# Editing a nanobody against an archaeal DUF211 protein

The target is a DUF211 domain-containing protein from a Micrarchaeota archaeon, and the sequence used here may be just one domain of it. The binder is a 120-residue nanobody. Every structure and outcome below comes from computation, with no measurement behind it.

Target sequence: MEDVRVRKIVLDVLKPMEPSILEVARNITALEGVDGVYIDLLEIDKKVENVKIAVRGKNLSYFEINQVIESTGATIHSIDHAYTVREGTPRYEGFD

Starting nanobody: EVQLVESGGGLVQAGGSLRLSCAASGFTVGTYNIYWYRQAPGKEREWVAAIFSTDITFYADSVKGRFTISRDNSKNTVYLQMNSLKPEDTAVYYCNVVRRTGSFTADEYWGQGTQVTVSS

Predicted starting complex, target first:
């Protein structure tokens, strides 16, 4: 259990119009252990946006990522993709 | 032992100012991300502001331009300067830290809260 690392997660998120996806990406990227964030805007409703948020890093914390997302007023609907490895496992490019 | 103690709340007229303090013990505030939340009666707790260990700051849209979060590492304390207060800002204000303990585990700490009441 404790030697397992989260390298990537992809989240389906419903967020308010503010802050922008640019600011949300900045906020998540500011977390220690995050190497990169990609946000894809899937759909705009009148007051909400449905986005896909992909987070990559060497040792991601779902708790901290969720805290940043919830601080924007957003809600995670689902974890659509997860990539975990055992500590010390070489990185496999094809799994991303 | 990790503790967070909020202070500085009180009763203030609309348009006034207050400075809240979150004094930490058992950890160094400069090495963690510290959040302010608030909760009004009958409402869900909502995020207000955050200061990260990298000194990057974030604010909820409802408080941008009026509230400022800061940190004094010598006093191991985080502050929330609240200006141009509105009745809608009335709430109990909490500070919060999450300390990672493993890949899938973390300890979450909250203070007891400090009441802010803004009269119209």
């Amino acid at each position: 259990m404790e030697d397992v690392r989260v390298r990537k997660i992809v989240l389906d998120v419903l967020k308010p119009m503010e802050p922008s996806i640019l600011e949300v990406a900045r906020n998540i990227t500011a977390l220690e252990g995050v190497d990169g964030v990609y946000i894809d805007l899937l759909e705009i409703d009148k007051k909400v946006e449905n986005v896909k948020i992909a987070v990559r890093g060497k040792n991601l914390s779902y708790f901290e990522i969720n805290q940043v997302i919830e601080s924007t007023g957003a809600t995670i609907h689902s974890i659509d993709h997860a990539y975990t490895v055992r500590e010390g496992t070489p990185r496999y490019e094809g799994f991303d | 032992e990790v503790q967070l103690v909020e202070s500085g709340g009180g009763l203030v007229q609309a348009g006034g100012s207050l400075r809240l303090s979150c004094a930490a013990s058992g950890f160094t505030v400069g090495t963690y991300n510290i959040y302010w939340y608030r909760q009004a009666p009958g409402k869900e707790r909502e995020w207000v502001a955050a200061i990260f260990s990298t000194d990057i700051t974030f604010y909820a849209d409802s408080v941008k331009g009026r509230f400022t979060i800061s940190r004094d590492n010598s006093k191991n304390t985080v502050y929330l300067q609240m200006n141009s207060l509105k009745p809608e800002d009335t709430a109990v204000y909490y500070c919060n830290v999450v300390r990672r303990t493993g890949s899938f585990t973390a300890d979450e700490y909250w203070g007891q809260g400090t009441q802010v009441t803004v009269s119209s």

The site centres on two helical stretches of the target, one carrying Glu23, Asn27 and Ala30, the other Tyr62, Phe63, Glu64, Gln67, Val68 and Ser71. Loops contribute Glu18, Leu31, Glu32 and Asn59 through Ser61, while strands add Val4, Val6 and Ile79.

Residues are numbered sequentially along each chain, with no antibody numbering scheme. Each variant is built on the best design so far, called the reference, and compared with it.

1. The edit is isoleucine in place of Phe58, a residue in the nanobody's CDR2 loop that rests against the target's Asn27. The result is a large predicted gain, and this variant becomes the reference. Ile58 still meets Asn27, but its neighbours find new partners: Phe52 reaches the target's Val68, Ser53 hydrogen-bonds to Glu32, and Thr54 to the backbone of Ala30. The binder's Arg100 stops packing against Asn59. The smaller side chain probably lets CDR2 settle more closely onto the target.

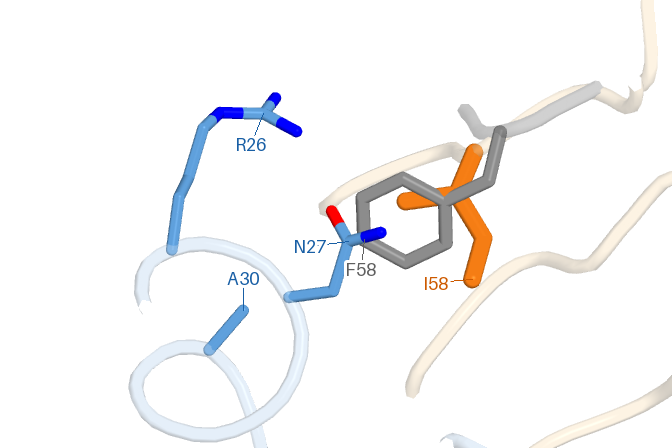
Isoleucine in place of Phe58 beside the target's Arg26, Asn27 and Ala30, with the old side chain gray, the new one orange and target residues blue. Here and below, any dashes link polar atoms that lie close in one sampled model; only those that persist from model to model count as bonds in the text.

2. Next comes threonine in place of Ile56, which lies against the target's Ala30 from the same loop. This brings a predicted gain and is carried forward. Thr56 keeps the Ala30 contact, so the contacts alone don't explain the improvement. A smaller, partly polar side chain may suit a spot that is partly open to water.

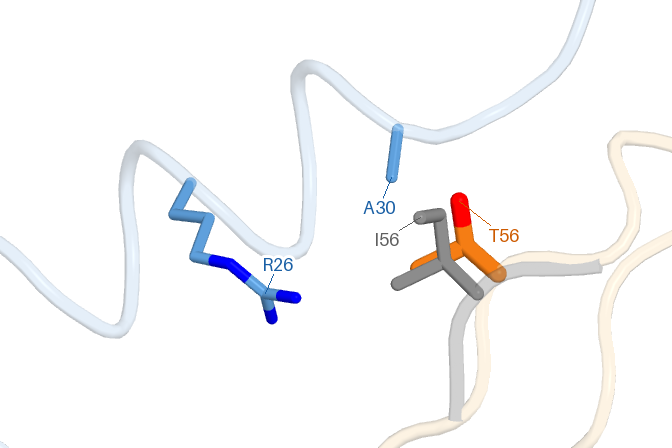
Threonine in place of Ile56, near the target's Arg26 and Ala30.

3. This variant puts isoleucine in place of both Thr57 and Arg100. Thr57, in CDR2, has no consistent partner, whereas Arg100, in CDR3, hydrogen-bonds to the target's Asn59 and to the backbone of Asn59 and Leu60, and lies against Ser61. A large predicted loss follows, with no reliable model of the complex. Isoleucine's side chain cannot form hydrogen bonds, making position 100 the likelier cause, though the edits are not tested separately.

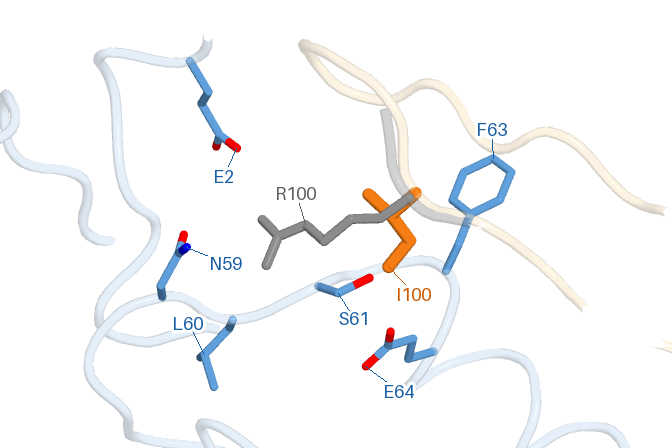
Isoleucine in place of Arg100, overlaid on the earlier design's pose near the target's Asn59, Leu60 and Ser61.

4. Aspartate goes in place of Asn96, a CDR3 residue hydrogen-bonded to the target's Gln67. The outcome is a predicted loss, and asparagine stays. Asp96 still bonds to Gln67 and has nearly the same shape, which points to its charge. A carboxylate is costly to pull out of water, and a neutral glutamine may not repay that cost.

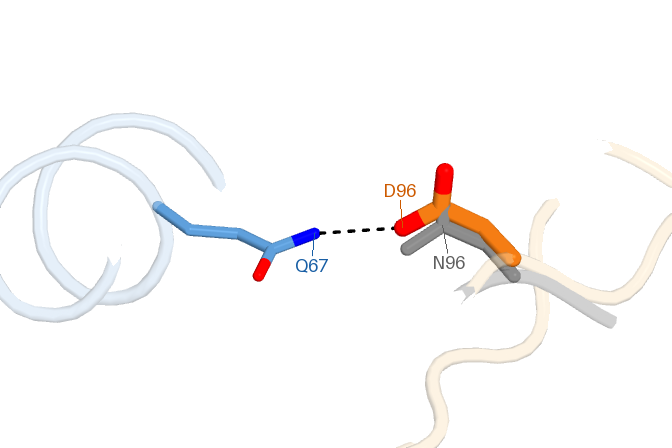
Aspartate in place of Asn96, with the target's Gln67.

5. Phenylalanine in place of Ile58, which contacts the target's Asn27, restores the original residue, now alongside Thr56. The predicted loss is large. The ring touches Arg26 and Ala30 as well as Asn27, so touching more of the target does not necessarily help. As in variant 1, this position seems to prefer a compact side chain, perhaps because the ring hinders the fit of the surrounding loop.

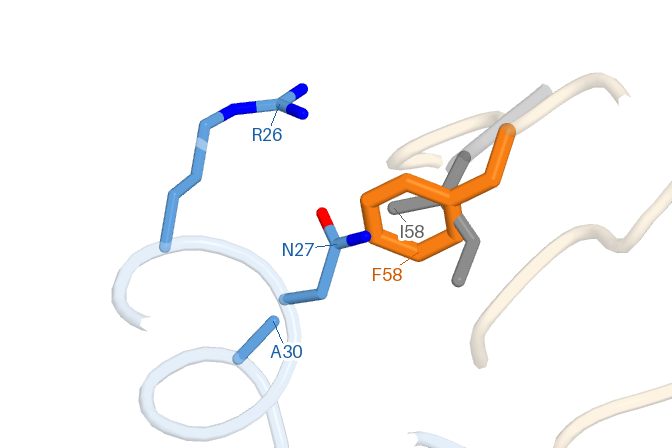
Phenylalanine in place of Ile58, beside the target's Arg26, Asn27 and Ala30.

6. In CDR1, glutamine goes in place of Tyr35, which packs against the target's Gln67. The variant suffers a large predicted loss, and its position on the target becomes uncertain. Glutamine can hydrogen-bond, but it is flexible and lacks the broad, flat face that tyrosine probably offers to Gln67.

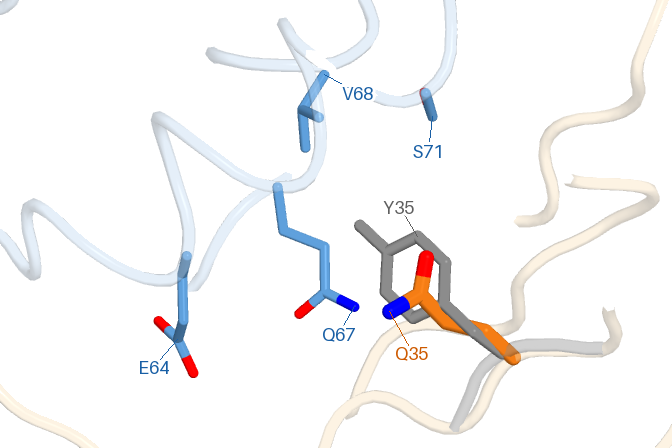
Glutamine in place of Tyr35, near the target's Glu64, Gln67, Val68 and Ser71.

7. Here the edit is serine in place of Asn33, a CDR1 residue that only grazes the target's Leu31 and Glu64. It produces a large predicted loss. Ser33 still brushes Leu31 but no longer Glu64, and the binder's Arg100 regains its packing against Asn59. Such small shifts don't account for the outcome; asparagine may help shape the nanobody's own loops.

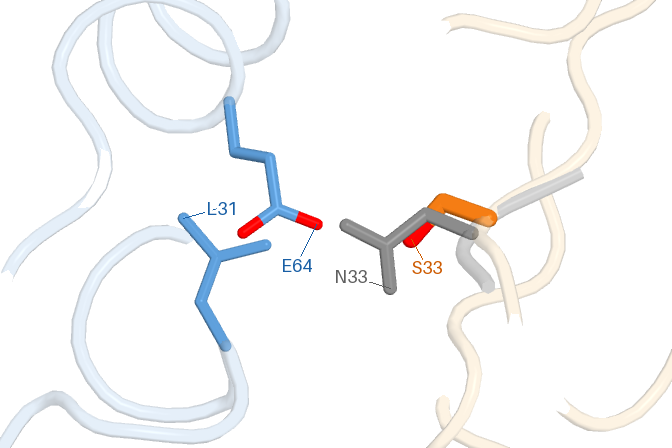
Serine in place of Asn33, with the target's Leu31 and Glu64.

8. Glutamine in place of Phe52 changes the CDR2 residue that covers the target's Ala30, Leu31 and Val68. A large predicted loss results, and no dependable binding arrangement emerges. Those target residues form a hydrophobic patch spanning both helical stretches, and a polar amide is probably a poor cover for it.

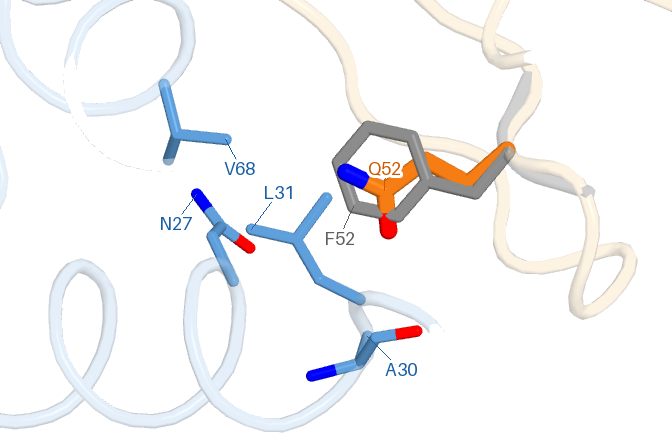
Glutamine in place of Phe52, overlaid on the earlier design's pose near the target's Ala30, Leu31 and Val68.

9. Two edits come together: arginine in place of Tyr35, which leans on the target's Gln67, and leucine in place of Phe52, which sits on Ala30, Leu31 and Val68. The pair gives a large predicted loss and cannot be placed on the target with confidence. Both rings disappear at once, one replaced by a flexible, charged chain and the other by a smaller hydrophobe. Either edit could be responsible.

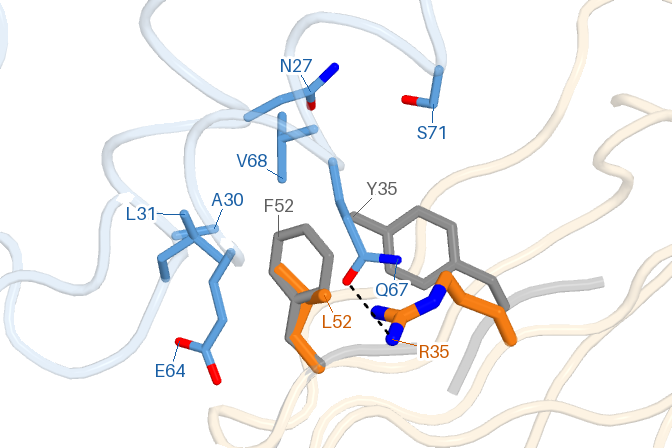
Arginine in place of Tyr35 and leucine in place of Phe52, near the target's Ala30, Leu31, Gln67 and Val68.

10. Threonine is tried in place of Tyr35, the binder's ring against the target's Gln67. This too is a large predicted loss, leaving no trustworthy complex. Threonine has a hydroxyl, but on a side chain probably too short to fill tyrosine's space or reach the same partners.

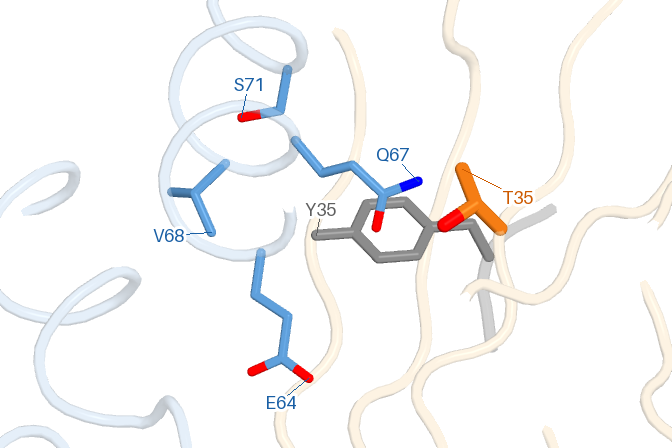
Threonine in place of Tyr35, with the target's Glu64, Gln67, Val68 and Ser71.

11. Threonine in place of Asn96 alters the CDR3 residue that hydrogen-bonds to the target's Gln67. The model returns a large predicted loss and no settled pose. Threonine is neutral, but it branches close to the backbone and has less reach. Since aspartate kept the bond and fared less badly, asparagine's shape seems to matter along with its neutrality.

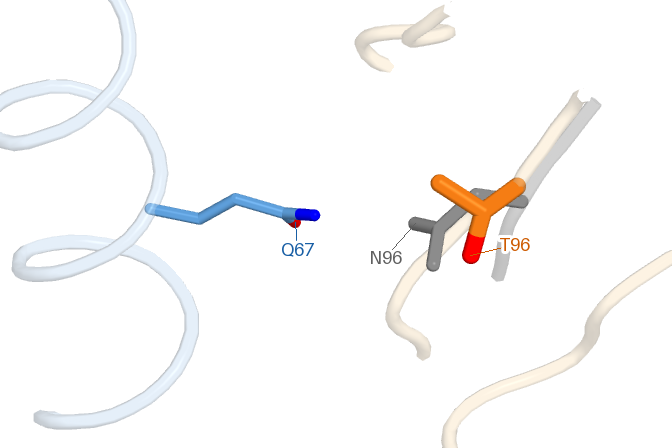
Threonine in place of Asn96, beside the target's Gln67.

12. This variant has tyrosine in place of Phe52 and proline in place of Val98. Phe52 covers the target's Ala30, Leu31 and Val68, while Val98, in CDR3, just skims Phe63 and Gln67. Together they cause a large predicted loss, with the docking left unresolved. Tyrosine may push a hydroxyl into the hydrophobic patch, and proline may distort CDR3 by removing a backbone NH, but the two effects can't be separated.

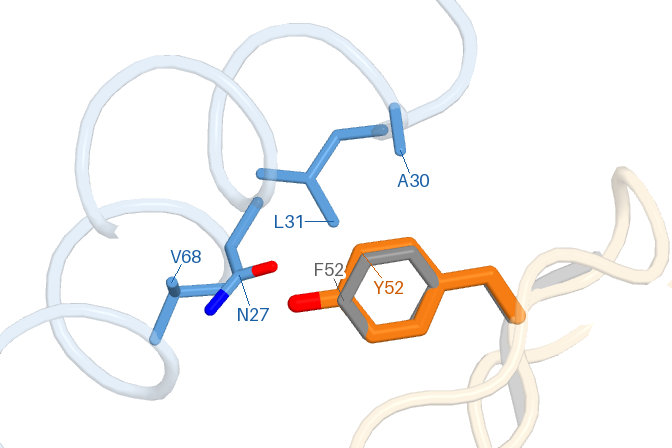
Tyrosine in place of Phe52, overlaid on the earlier design's pose beside the target's Ala30, Leu31 and Val68.

13. The edits are asparagine in place of Tyr32, a CDR1 residue with no lasting target contact, and lysine in place of Val98, which skims the target's Phe63 and Gln67. They yield a predicted gain, and both enter the reference. Asn32 also stays clear of the target, while Lys98 now packs against Gln67. Lysine's longer chain plausibly improves the fit there, although an indirect benefit from Asn32 is equally untested, so the credit belongs to the pair.

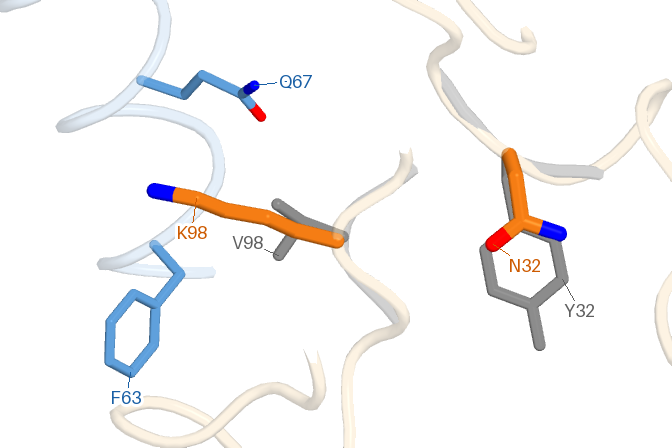
Asparagine in place of Tyr32 and lysine in place of Val98, with the target's Phe63 and Gln67.

14. Leucine in place of Tyr35 changes the binder's ring at the target's Gln67 to a branched hydrophobe. The verdict is a large predicted loss. Leu35 still touches Gln67, but the binder's Tyr37 loses its hydrogen bond to that residue and Lys98 no longer packs on it. The binder's Asp61 also moves away from the like-charged Glu18, evidently without making up the difference. Tyr35 appears to help organize the whole cluster around Gln67.

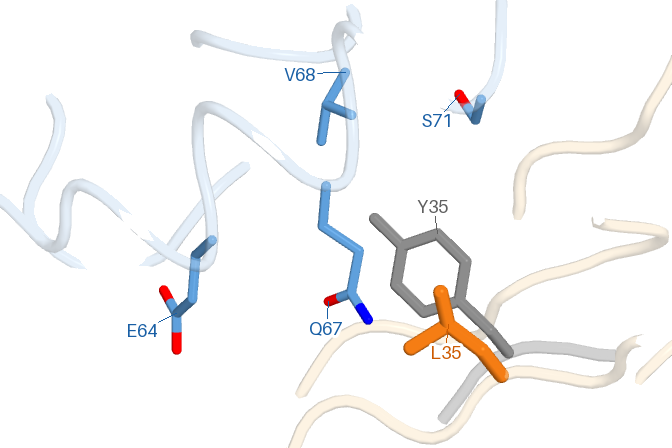
Leucine in place of Tyr35, near the target's Glu64, Gln67, Val68 and Ser71.

15. Within CDR2, leucine goes in place of Phe52 and valine in place of Thr56. Both old residues touch the target's Ala30, and Phe52 extends to Leu31 and Val68. The combination is a large predicted loss, without a credible pose. Leucine may underfill the patch, while valine removes the polarity introduced in variant 2; their shares are unknown.

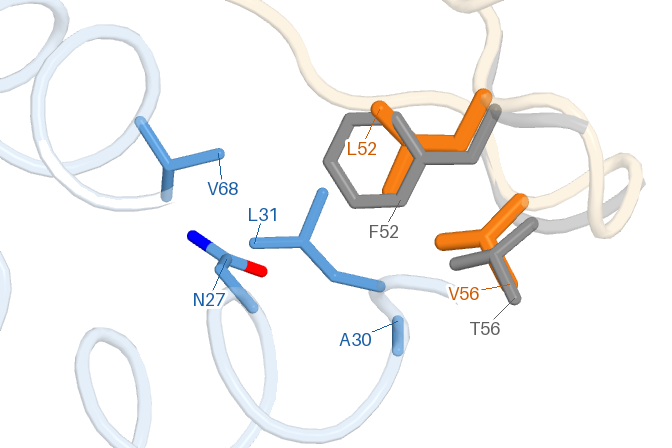
Leucine in place of Phe52 and valine in place of Thr56, beside the target's Asn27, Ala30, Leu31 and Val68.

16. Alanine in place of Thr54 is paired with phenylalanine in place of Asn96. Thr54 hydrogen-bonds to the backbone of the target's Ala30 and rests on Glu32, and Asn96 bonds to Gln67. A large predicted loss comes back, and the nanobody finds no clear seat. Neither new side chain can hydrogen-bond, and phenylalanine may also crowd Gln67, so either edit might be enough.

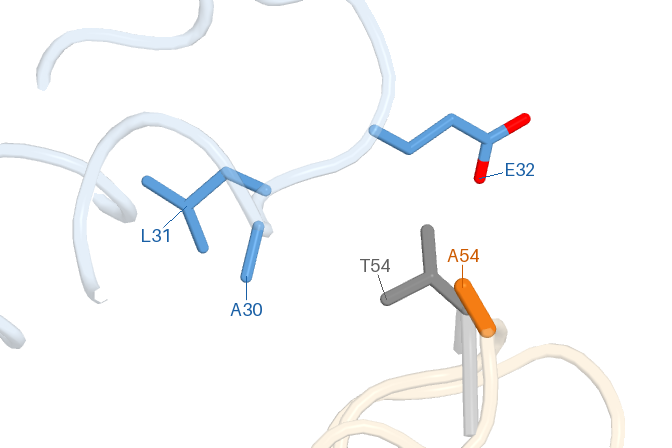
Alanine in place of Thr54, with the target's Ala30, Leu31 and Glu32.

17. This variant combines phenylalanine in place of Tyr35, at the target's Gln67, with isoleucine in place of Ser103. That CDR3 serine sits against the target's Val6 and makes a backbone-to-backbone hydrogen bond with Tyr62. The predicted loss is large, and the modelled complex is unreliable. Isoleucine's bulk could pry the backbones apart, or Tyr35's hydroxyl could matter. The pairing leaves open whether phenylalanine alone would serve at position 35.

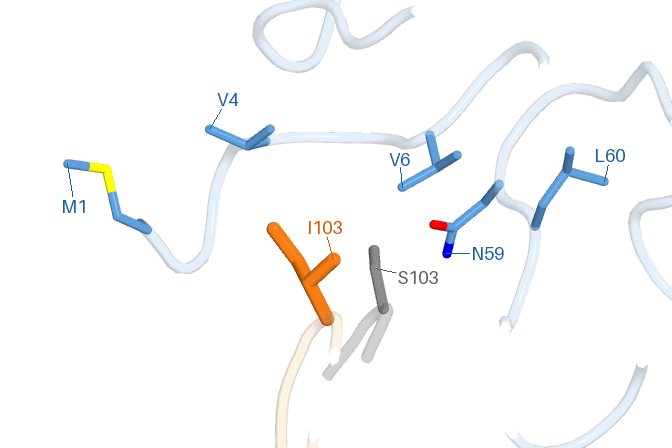
Isoleucine in place of Ser103, near the target's Val4, Val6, Asn59 and Leu60.

18. Arginine goes in place of Ser103, with its Val6 contact and backbone bond to the target's Tyr62. This single edit gives a large predicted loss and no convincing placement. A backbone bond needs no particular side chain, but it does need the chains to come close. Arginine, like isoleucine, is probably too big to allow that.

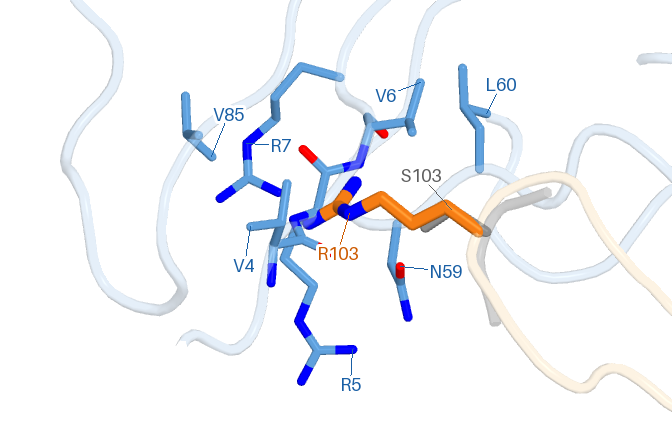
Arginine in place of Ser103, overlaid on the earlier design's pose near the target's Val4, Arg5, Val6 and Leu60.

19. Leucine in place of Phe52 is tested by itself, at the target's Ala30, Leu31 and Val68. It makes for a large predicted loss, so the reference stands. Leu52 holds on to Ala30 and Leu31 but falls short of Val68, suggesting that the ring's reach matters as well as its hydrophobicity. This edit alone could explain variants 9 and 15, though that doesn't clear their other edits.

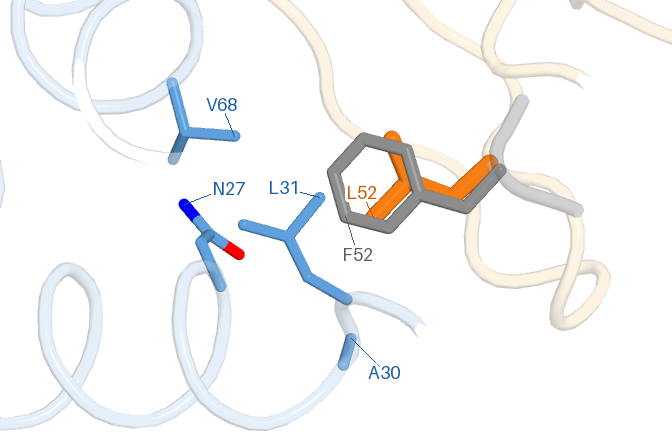
Leucine in place of Phe52, with the target's Asn27, Ala30, Leu31 and Val68.

The best design overall is variant 13, which carries Asn32, Thr56, Ile58 and Lys98. It represents a large predicted gain over the start, and its interface is modelled with confidence.

Final nanobody: EVQLVESGGGLVQAGGSLRLSCAASGFTVGTNNIYWYRQAPGKEREWVAAIFSTDTTIYADSVKGRFTISRDNSKNTVYLQMNSLKPEDTAVYYCNVKRRTGSFTADEYWGQGTQVTVSS

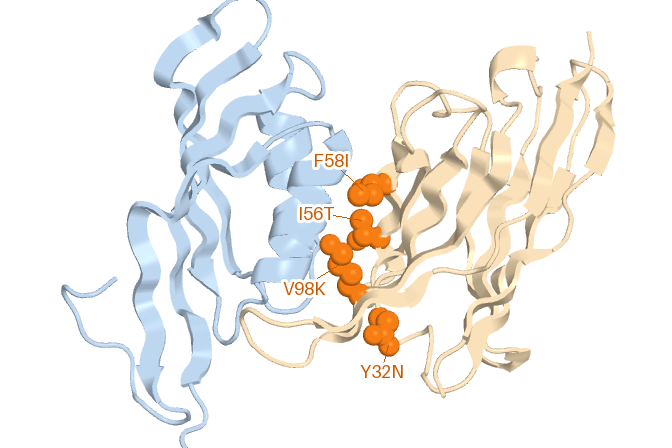
The whole final complex, with the target pale blue, the binder pale orange and side chains that differ from the start as orange spheres.

So what does this target want? The predictions favor a binder that surrounds the target's Gln67, using tyrosine at 35 to pack against it and a neutral asparagine at 96 to hydrogen-bond, supported by Tyr37. Lysine at 98 joins that cluster and is favored in combination with Asn32. On the target's Ala30, Leu31 and Val68, they favor phenylalanine at 52, flanked by a compact isoleucine at 58 and a threonine at 56.

The binder's Thr54 and Arg100 bond to the target's backbone and look worth keeping, though each was changed only in a pair. Position 103 appears to need a small residue such as serine, and Asn33 is preferred to serine despite its slight contact. Other modelled contacts remain untested: the binder's Trp47 on Ser71, Phe104 on Val6 and Tyr62, Ala106 on Phe63, and Lys64's salt bridge with Glu23. So does the closeness of the binder's Asp61 to the like-charged Glu18 and Glu23.

The predictions disfavor losing the ring at 35 or 52, restoring one at 58, putting a negative charge or a shorter, branched residue at 96, and adding bulk at 103.